# Side-chain swaps in a minibinder against arsenate reductase

The target was arsenate reductase from Pseudomonadota, an enzyme that reduces arsenate to arsenite. The site was a largely helical surface with a nonpolar center and charged edges.

Target sequence: MKPIIYHNPACGTSRNTLAILEASGETPEVIEYLVNPPSRARLVELLAAMQMPPRELLRRKGTPYDDLKLDNPALTDYQLIDAMIDHPILINRPVVITEKGTALCRPSERVFELLENPVAQFTKEDGETVTPASSQEHNPDRSAQ

Starting 83-residue minibinder: GSEEILEEILSYFPEEDREFAREMLEENREELEEMLENPPPPIENEEDYLEKFKNSPELRAMMRLRRFVRRHPELVRRYLEAQ

Structure prediction before any mutation:
């Protein structure tokens, strides 16, 4: 299958992920989800494919998350999905689909796990070089920046 | 026709998931066709995730639908052809 990336070109993580896919020899379908948002069915499918509760896909910084009071624990997963459909900026990025699976590629080197053809290393826009081993070594403390 | 096949498919789902599963099957032909062409991979420890999502029937129904398409592709294909 042709890879799919739910992409935000204003996001460095999203740009680096796309670049890794292209370096691997792929020509992914690029969906700018802020312009062409997923249908409800597609969003639910992505969450199911990732085994991810909707709360884990929500973006807080730079979104209406706080204005919508989405930290309220009484909100159901159905309501959180409604919020993402109504406000696509809430959807974290990038989400990548390949024959190997579906993942939220944050940090971008997580996409190495999804590549059909291995890439030995990749140098990000900021000069950081990552490898498939980097995707295994990432630590929440290190990625919290 | 297609309604008889739909009811057969739904019989594989727990009752609490059937409303979402029916909606998904009736309204999302393109997504079903994509699943048939690119079968969803098996989920390791899938029953643990179905339990994790016991309070998310929409997500649980989608997880079951993805599994169903993988396990019973011919019945899904027959349903789509009958629409």
């Amino acid at each position: 299958m042709k890879p799919i990336i739910y992409h935000n070109p204003a996001c460095g993580t999203s740009r680096n992920t796309l670049a890794i896919l292209e370096a691997s020899g792929e020509t992914p379908e690029v969906i700018e989800y802020l312009v062409n948002p997923p249908s409800r069915a597609r969003l639910v499918e992505l969450l199911a494919a990732m085994q991810m509760p909707p709360r884990e896909l929500l973006r807080r910084k730079g979104t209406p998350y706080d204005d919508l009071k989405l930290d309220n624990p009484a909100l159901t997963d159905y309501q959180l999905i409604d919020a993402m459909i109504d406000h696509p900026i809430l959807i974290n990025r990038p989400v990548v689909i390949t024959e190997k699976g579906t993942a939220l590629c944050r940090p971008s080197e997580r996409v190495f796990e999804l590549l059909e053809n291995p890439v030995a290393q990749f140098t990000k826009e900021d000069g950081e070089t990552v490898t498939p081993a980097s995707s295994q070594e990432h630590n929440p403390d290190r990625s919290a920046q | 026709g297609s309604e008889e096949i739909l009811e057969e498919i739904l019989s594989y789902f727990p009752e609490e998931d059937r409303e979402f599963a029916r909606e998904m099957l009736e309204e999302n032909r393109e997504e079903l066709e994509e699943m048939l062409e690119n079968p969803p991979p098996p989920i390791e420890n899938e029953e643990d995730y179905l339990e994790k999502f016991k309070n998310s029937p929409e997500l649980r129904a989608m997880m079951r639908l993805r599994r169903f398409v993988r396990r019973h592709p011919e019945l899904v294909r027959r349903y789509l052809e009958a629409q």

All structures and binding effects were computed, not measured.

The binder's fifth helix lay across target Val44, Leu47 and Ala48, flanked by salt bridges to target Arg40 and Glu45. Each variant carried swaps in the binder and was compared with the working design, the best obtained up to that point.

## 1. Positions 20 and 62

The variant with phenylalanine 20 to tryptophan and methionine 62 to isoleucine looked like a far worse binder in the predictions. Phe20, in helix 2, had rested against target Tyr78, and Met62, in helix 5, against target Val44, Glu45 and Ala48. No reliable pose emerged, though a larger ring or a branched side chain may have fitted poorly.

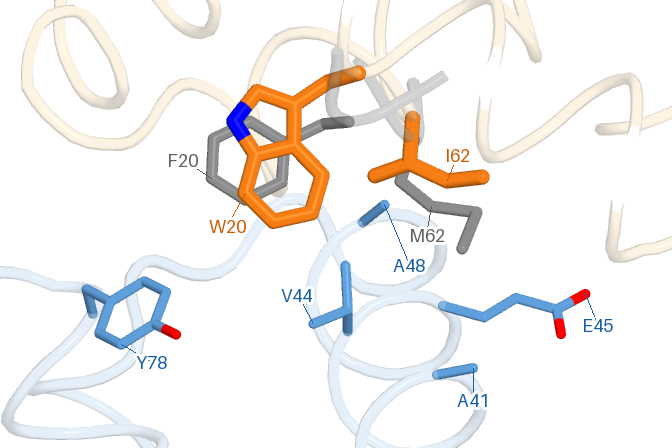
The swaps to Trp20 and Ile62, with old side chains gray, new ones orange, and target residues, including Val44, Glu45 and Tyr78, blue. In every panel, a dashed line is a polar contact in that particular model; the text follows the consensus of the predictions, so the two can differ.

## 2. Positions 43, 58 and 59

Modeling suggested that, upon swapping isoleucine 43 to histidine, glutamate 58 to tryptophan and leucine 59 to methionine, the binder lost much affinity. Loop residue Ile43 had touched target Gln51. In helix 5, Glu58 had paired with target Arg40, and Leu59 had covered target Leu47 and Ala48. The variant could not be placed confidently, but tryptophan could not have kept the salt bridge.

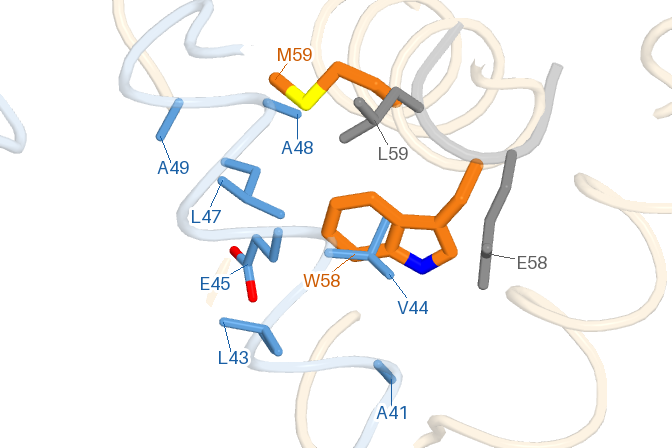
The swaps to Trp58 and Met59, overlaid on the earlier pose, with target Val44, Leu47 and Ala48.

## 3. Positions 38, 56 and 63

Swapping asparagine 38 to methionine, serine 56 to lysine and methionine 63 to valine was predicted to render the binder far less potent. In the loops, Asn38 had touched target Met1 and Ser56 had hydrogen-bonded to target Asp77, while Met63 in helix 5 had met target Ala48. Without a dependable pose, the cause remained unresolved.

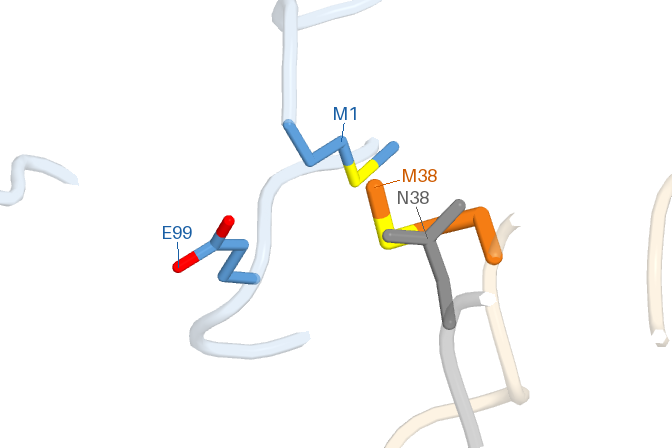
The swap to Met38, with target Met1 and Glu99.

## 4. Positions 49 and 52

The variant with tyrosine 49 to aspartate and lysine 52 to phenylalanine, both in helix 4, looked much weaker in the model. Asp49 hydrogen-bonded to target Gln51, where the tyrosine had packed. Phe52 settled against target Pro53, but binder Phe53 lost that contact, suggesting that the new ring displaced its neighbor.

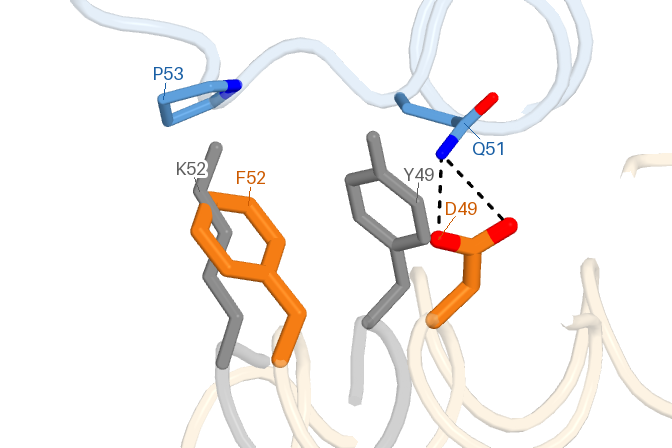
The swaps to Asp49 and Phe52, with target Gln51 and Pro53.

## 5. Positions 20 and 59

Modeling suggested that, upon swapping phenylalanine 20 to glutamine and leucine 59 to isoleucine, the binder gained affinity. Ile59 kept target Leu47 and Ala48 and also reached Pro54, whereas Gln20 gave up target Tyr78. Isoleucine's branching may have suited this nonpolar patch, although neither swap was tested alone. Both entered the working design.

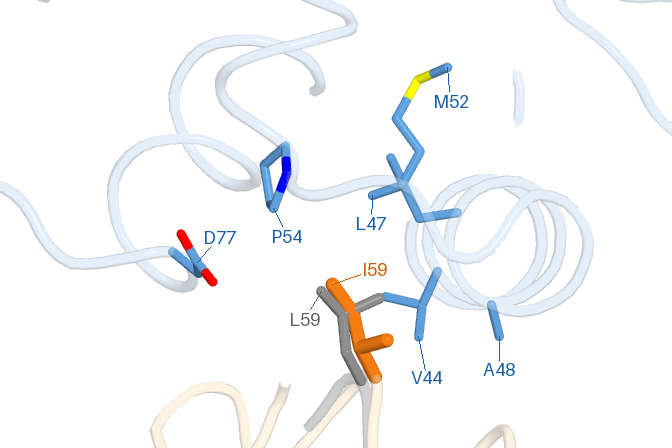
The swap to Ile59, with target Leu47, Ala48 and Pro54.

## 6. Positions 31, 43 and 59

Swapping glutamate 31 to glycine, isoleucine 43 to phenylalanine and isoleucine 59 to serine was predicted to weaken binding greatly. Glu31, in helix 3, had hydrogen-bonded to target Ser39. The pose was uncertain, but glycine may have loosened that helix, and small, polar serine probably covered the nonpolar center poorly.

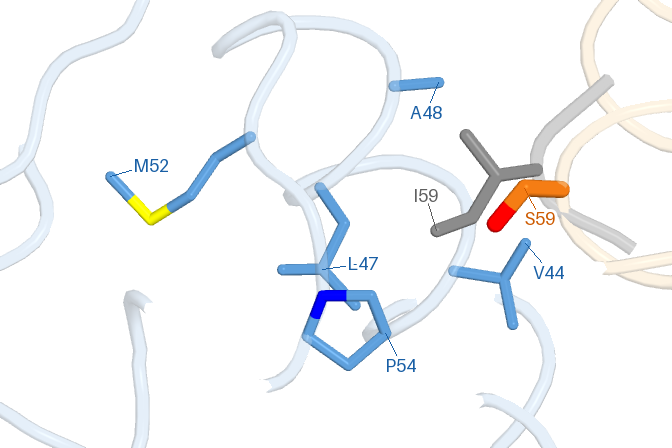
The swap to Ser59, with target Leu47, Ala48 and Pro54.

## 7. Positions 43, 59 and 66

The variant with isoleucine 43 to aspartate, isoleucine 59 to leucine and arginine 66 to alanine was modeled as a far worse binder. Arg66, in helix 5, had formed a salt bridge with target Glu45 and touched Ala49. No trustworthy pose resulted. Because the starting design had accommodated Leu59, the other swaps seemed likelier causes.

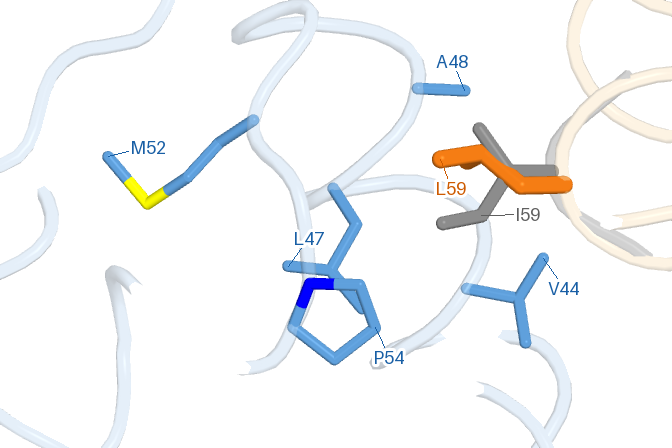
The swap to Leu59, overlaid on the earlier pose, with target Leu47, Ala48 and Pro54.

## 8. Positions 58 and 66

Upon swapping glutamate 58 to phenylalanine and arginine 66 to methionine, the binder lost much of its predicted affinity. Its placement became uncertain, plausibly because neither nonpolar replacement could complement the charges of target Arg40 and Glu45.

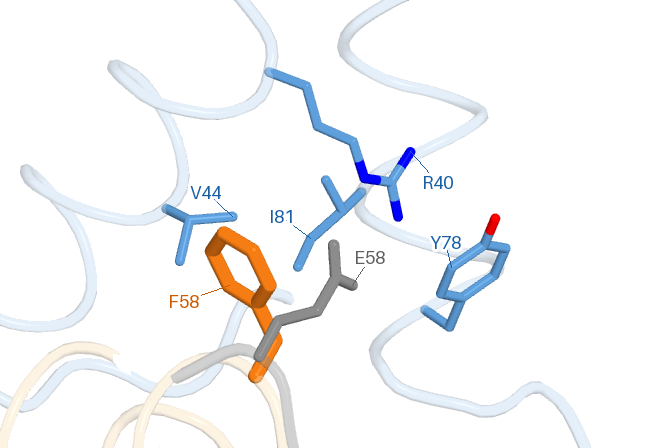
The swap to Phe58, overlaid on the earlier pose, with target Arg40, Val44 and Tyr78.

## 9. Positions 53 and 58

Swapping phenylalanine 53 to glycine and glutamate 58 to tyrosine was computed to make binding far less potent. Phe53, in helix 4, had lain against the target loop of Gln51, Met52 and Pro53. Losing both this ring and the charge at 58 may explain why no clear pose emerged.

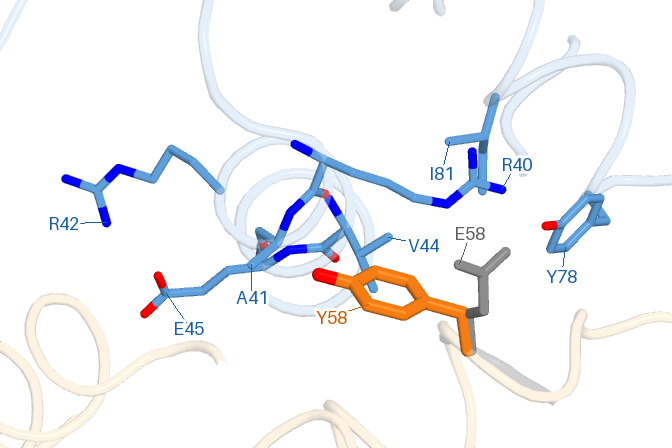
The swap to Tyr58, overlaid on the earlier pose, with target Arg40, Val44 and Tyr78.

## 10. Positions 58 and 66

The variant with glutamate 58 to aspartate and arginine 66 to tyrosine looked like a much poorer binder in the predictions. It could not be positioned reliably. Aspartate kept the charge but shortened the reach, and tyrosine offered target Glu45 no positive partner, so either could have contributed.

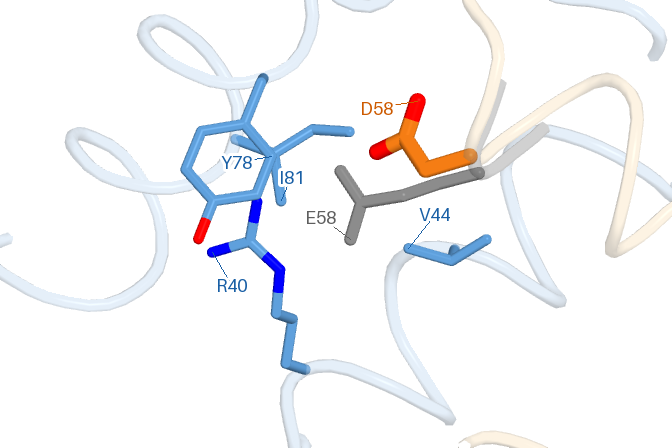
The swap to Asp58, overlaid on the earlier pose, with target Arg40, Val44 and Tyr78.

## 11. Positions 20, 31 and 43

Modeling suggested that, upon swapping glutamine 20 to phenylalanine, glutamate 31 to methionine and isoleucine 43 to methionine, the binder gained affinity. Phe20 recovered target Tyr78, and Met43 stayed against target Gln51. Met31 traded the hydrogen bond with target Ser39 for packing against Ala41, Arg42 and Glu45, perhaps also relieving repulsion from Glu45.

Elsewhere, Ile59 reached target Ile81 and Met63 reached target Gln51, while Lys52 left target Pro53. The swaps' contributions could not be separated, and all three entered the working design.

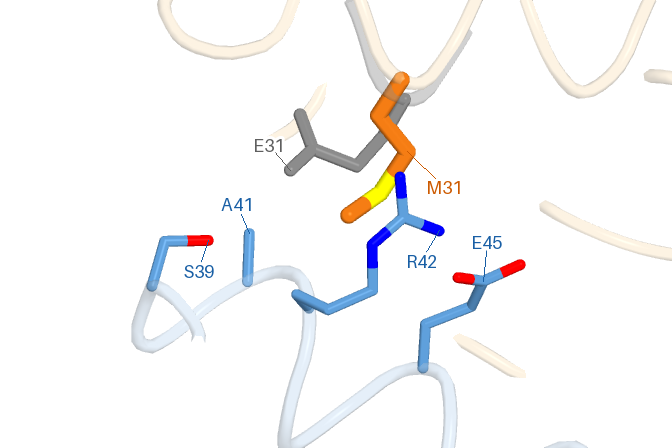
The swap to Met31, with target Ser39, Ala41, Arg42 and Glu45.

## 12. Positions 52, 53 and 58

Swapping lysine 52 to methionine, phenylalanine 53 to tyrosine and glutamate 58 to aspartate was predicted to render the binder far less potent. Met52 made no lasting contact, while Tyr53 kept its packing and added hydrogen bonds to the backbone of target Gln51 and Met52. Asp58 still paired with target Arg40, but both it and Phe20 lost target Tyr78, and Arg66 no longer packed against target Glu45. The lost packing may have outweighed the new bonds.

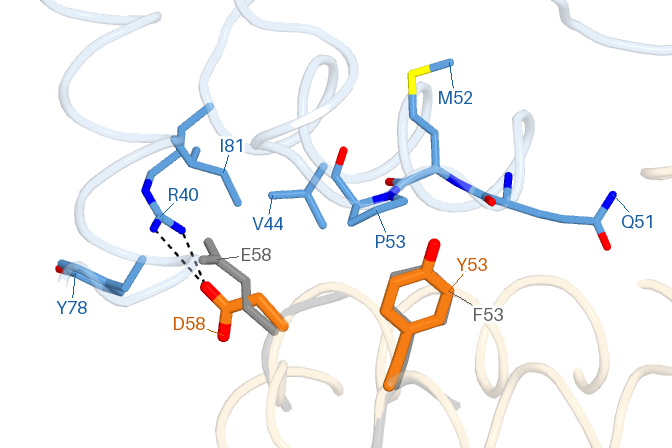
The swaps to Tyr53 and Asp58, with target Arg40, Gln51, Met52 and Tyr78.

## 13. Positions 34, 53 and 58

The variant with glutamate 34 to aspartate, phenylalanine 53 to isoleucine and glutamate 58 to aspartate looked far weaker in the model. Asp34, in helix 3, and Asp58 preserved the salt bridges to target Arg42 and Arg40, respectively. However, Ile53 held only target Pro53, Asp58 lost target Val44 and Tyr78, and Phe20 also left Tyr78. Charge pairing alone was apparently insufficient.

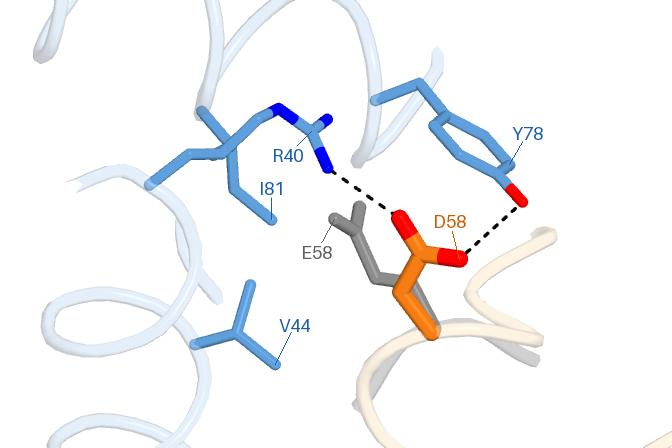
The swap to Asp58, with target Arg40, Val44 and Tyr78.

## 14. Positions 38, 53 and 58

Upon swapping asparagine 38 to glycine, phenylalanine 53 to leucine and glutamate 58 to aspartate, computed affinity fell sharply. Gly38 lost target Met1, and Leu53 retained only target Pro53. Asp58 kept target Arg40 and Val44, but it and Phe20 again lost Tyr78. This recurrence pointed to the shorter acid, although position 53 had also changed each time.

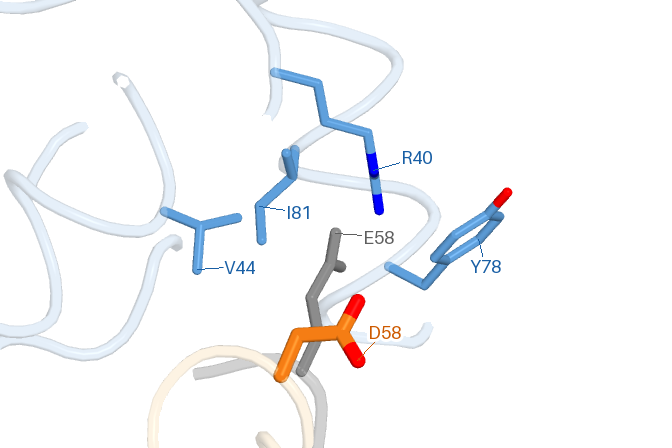
The swap to Asp58, with target Arg40, Val44, Tyr78 and Ile81.

## 15. Positions 28, 53 and 62

Swapping asparagine 28 to arginine, phenylalanine 53 to isoleucine and methionine 62 to isoleucine was predicted to leave the binder much less potent. Loop residue Asn28 had only grazed target Ala41, whereas Phe53 and Met62 had packed broadly. Isoleucine may have replaced them poorly, but no reliable pose was available to show this.

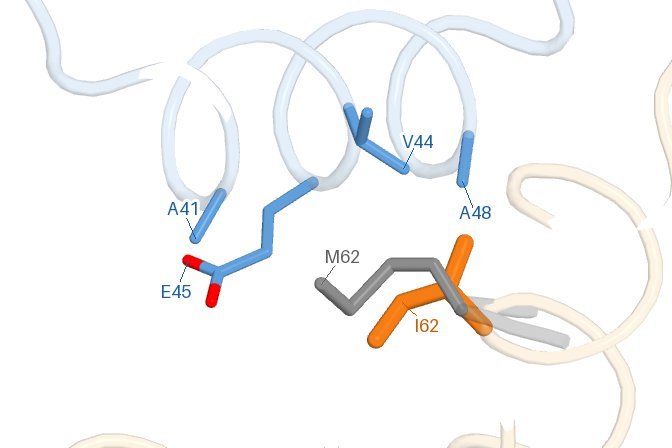
The swap to Ile62, with target Val44, Glu45 and Ala48.

## 16. Positions 35, 41 and 66

The variant with methionine 35 to tryptophan, proline 41 to valine and arginine 66 to glutamine looked like a worse binder in the predictions. Trp35, in helix 3, kept the packing against target Glu45 and added a hydrogen bond, while loop residue Val41 only brushed target Glu99. Gln66 lost target Ala49 and the salt bridge to Glu45, which the new bond probably could not offset. Asn38 and Met63 also lost target Met1 and Gln51, respectively.

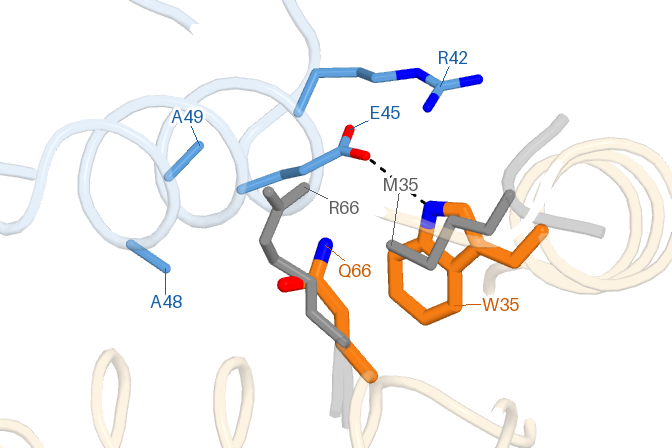
The swaps to Trp35 and Gln66, with target Arg42, Glu45 and Ala49.

## What the predictions favored

Variant 11 was the best design and was predicted to bind far better than the start. Its net swaps were glutamate 31 to methionine, isoleucine 43 to methionine and leucine 59 to isoleucine.

Final sequence: GSEEILEEILSYFPEEDREFAREMLEENREMLEEMLENPPPPMENEEDYLEKFKNSPEIRAMMRLRRFVRRHPELVRRYLEAQ

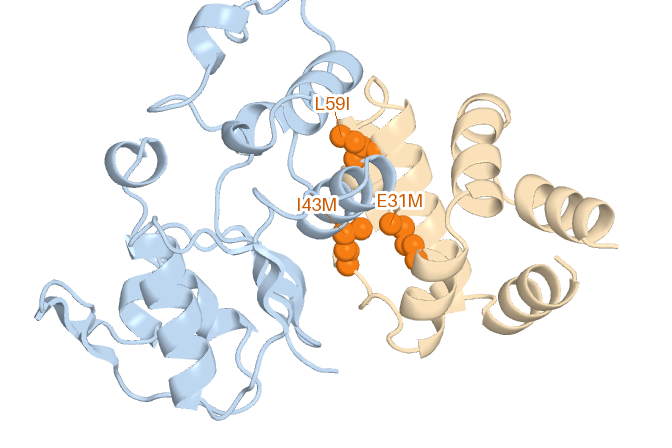
The final complex, with the target pale blue, the binder pale orange and side chains that differ from the start as orange spheres.

Because swaps always came in groups, preferences at single positions remained inferences. The predictions favored nonpolar coverage of target Val44, Leu47 and Ala48 by binder Ile59, Met62 and Met63, extended by Met31 over target Ala41. They also favored aromatic rings at the flanks, with Phe20 on target Tyr78, and Tyr49 and Phe53 joining Met43 around target Gln51.

At the edges, the favored design paired binder Glu58, Arg66 and Glu34 with target Arg40, Glu45 and Arg42, respectively, and Ser56 with target Asp77. Positions 58 and 66 appeared to need long, charged side chains that packed as well as paired. The predictions argued against shortening or neutralizing Glu58, removing the charge of Arg66, replacing Phe53 or Met62, and trading nonpolar packing for added hydrogen bonds.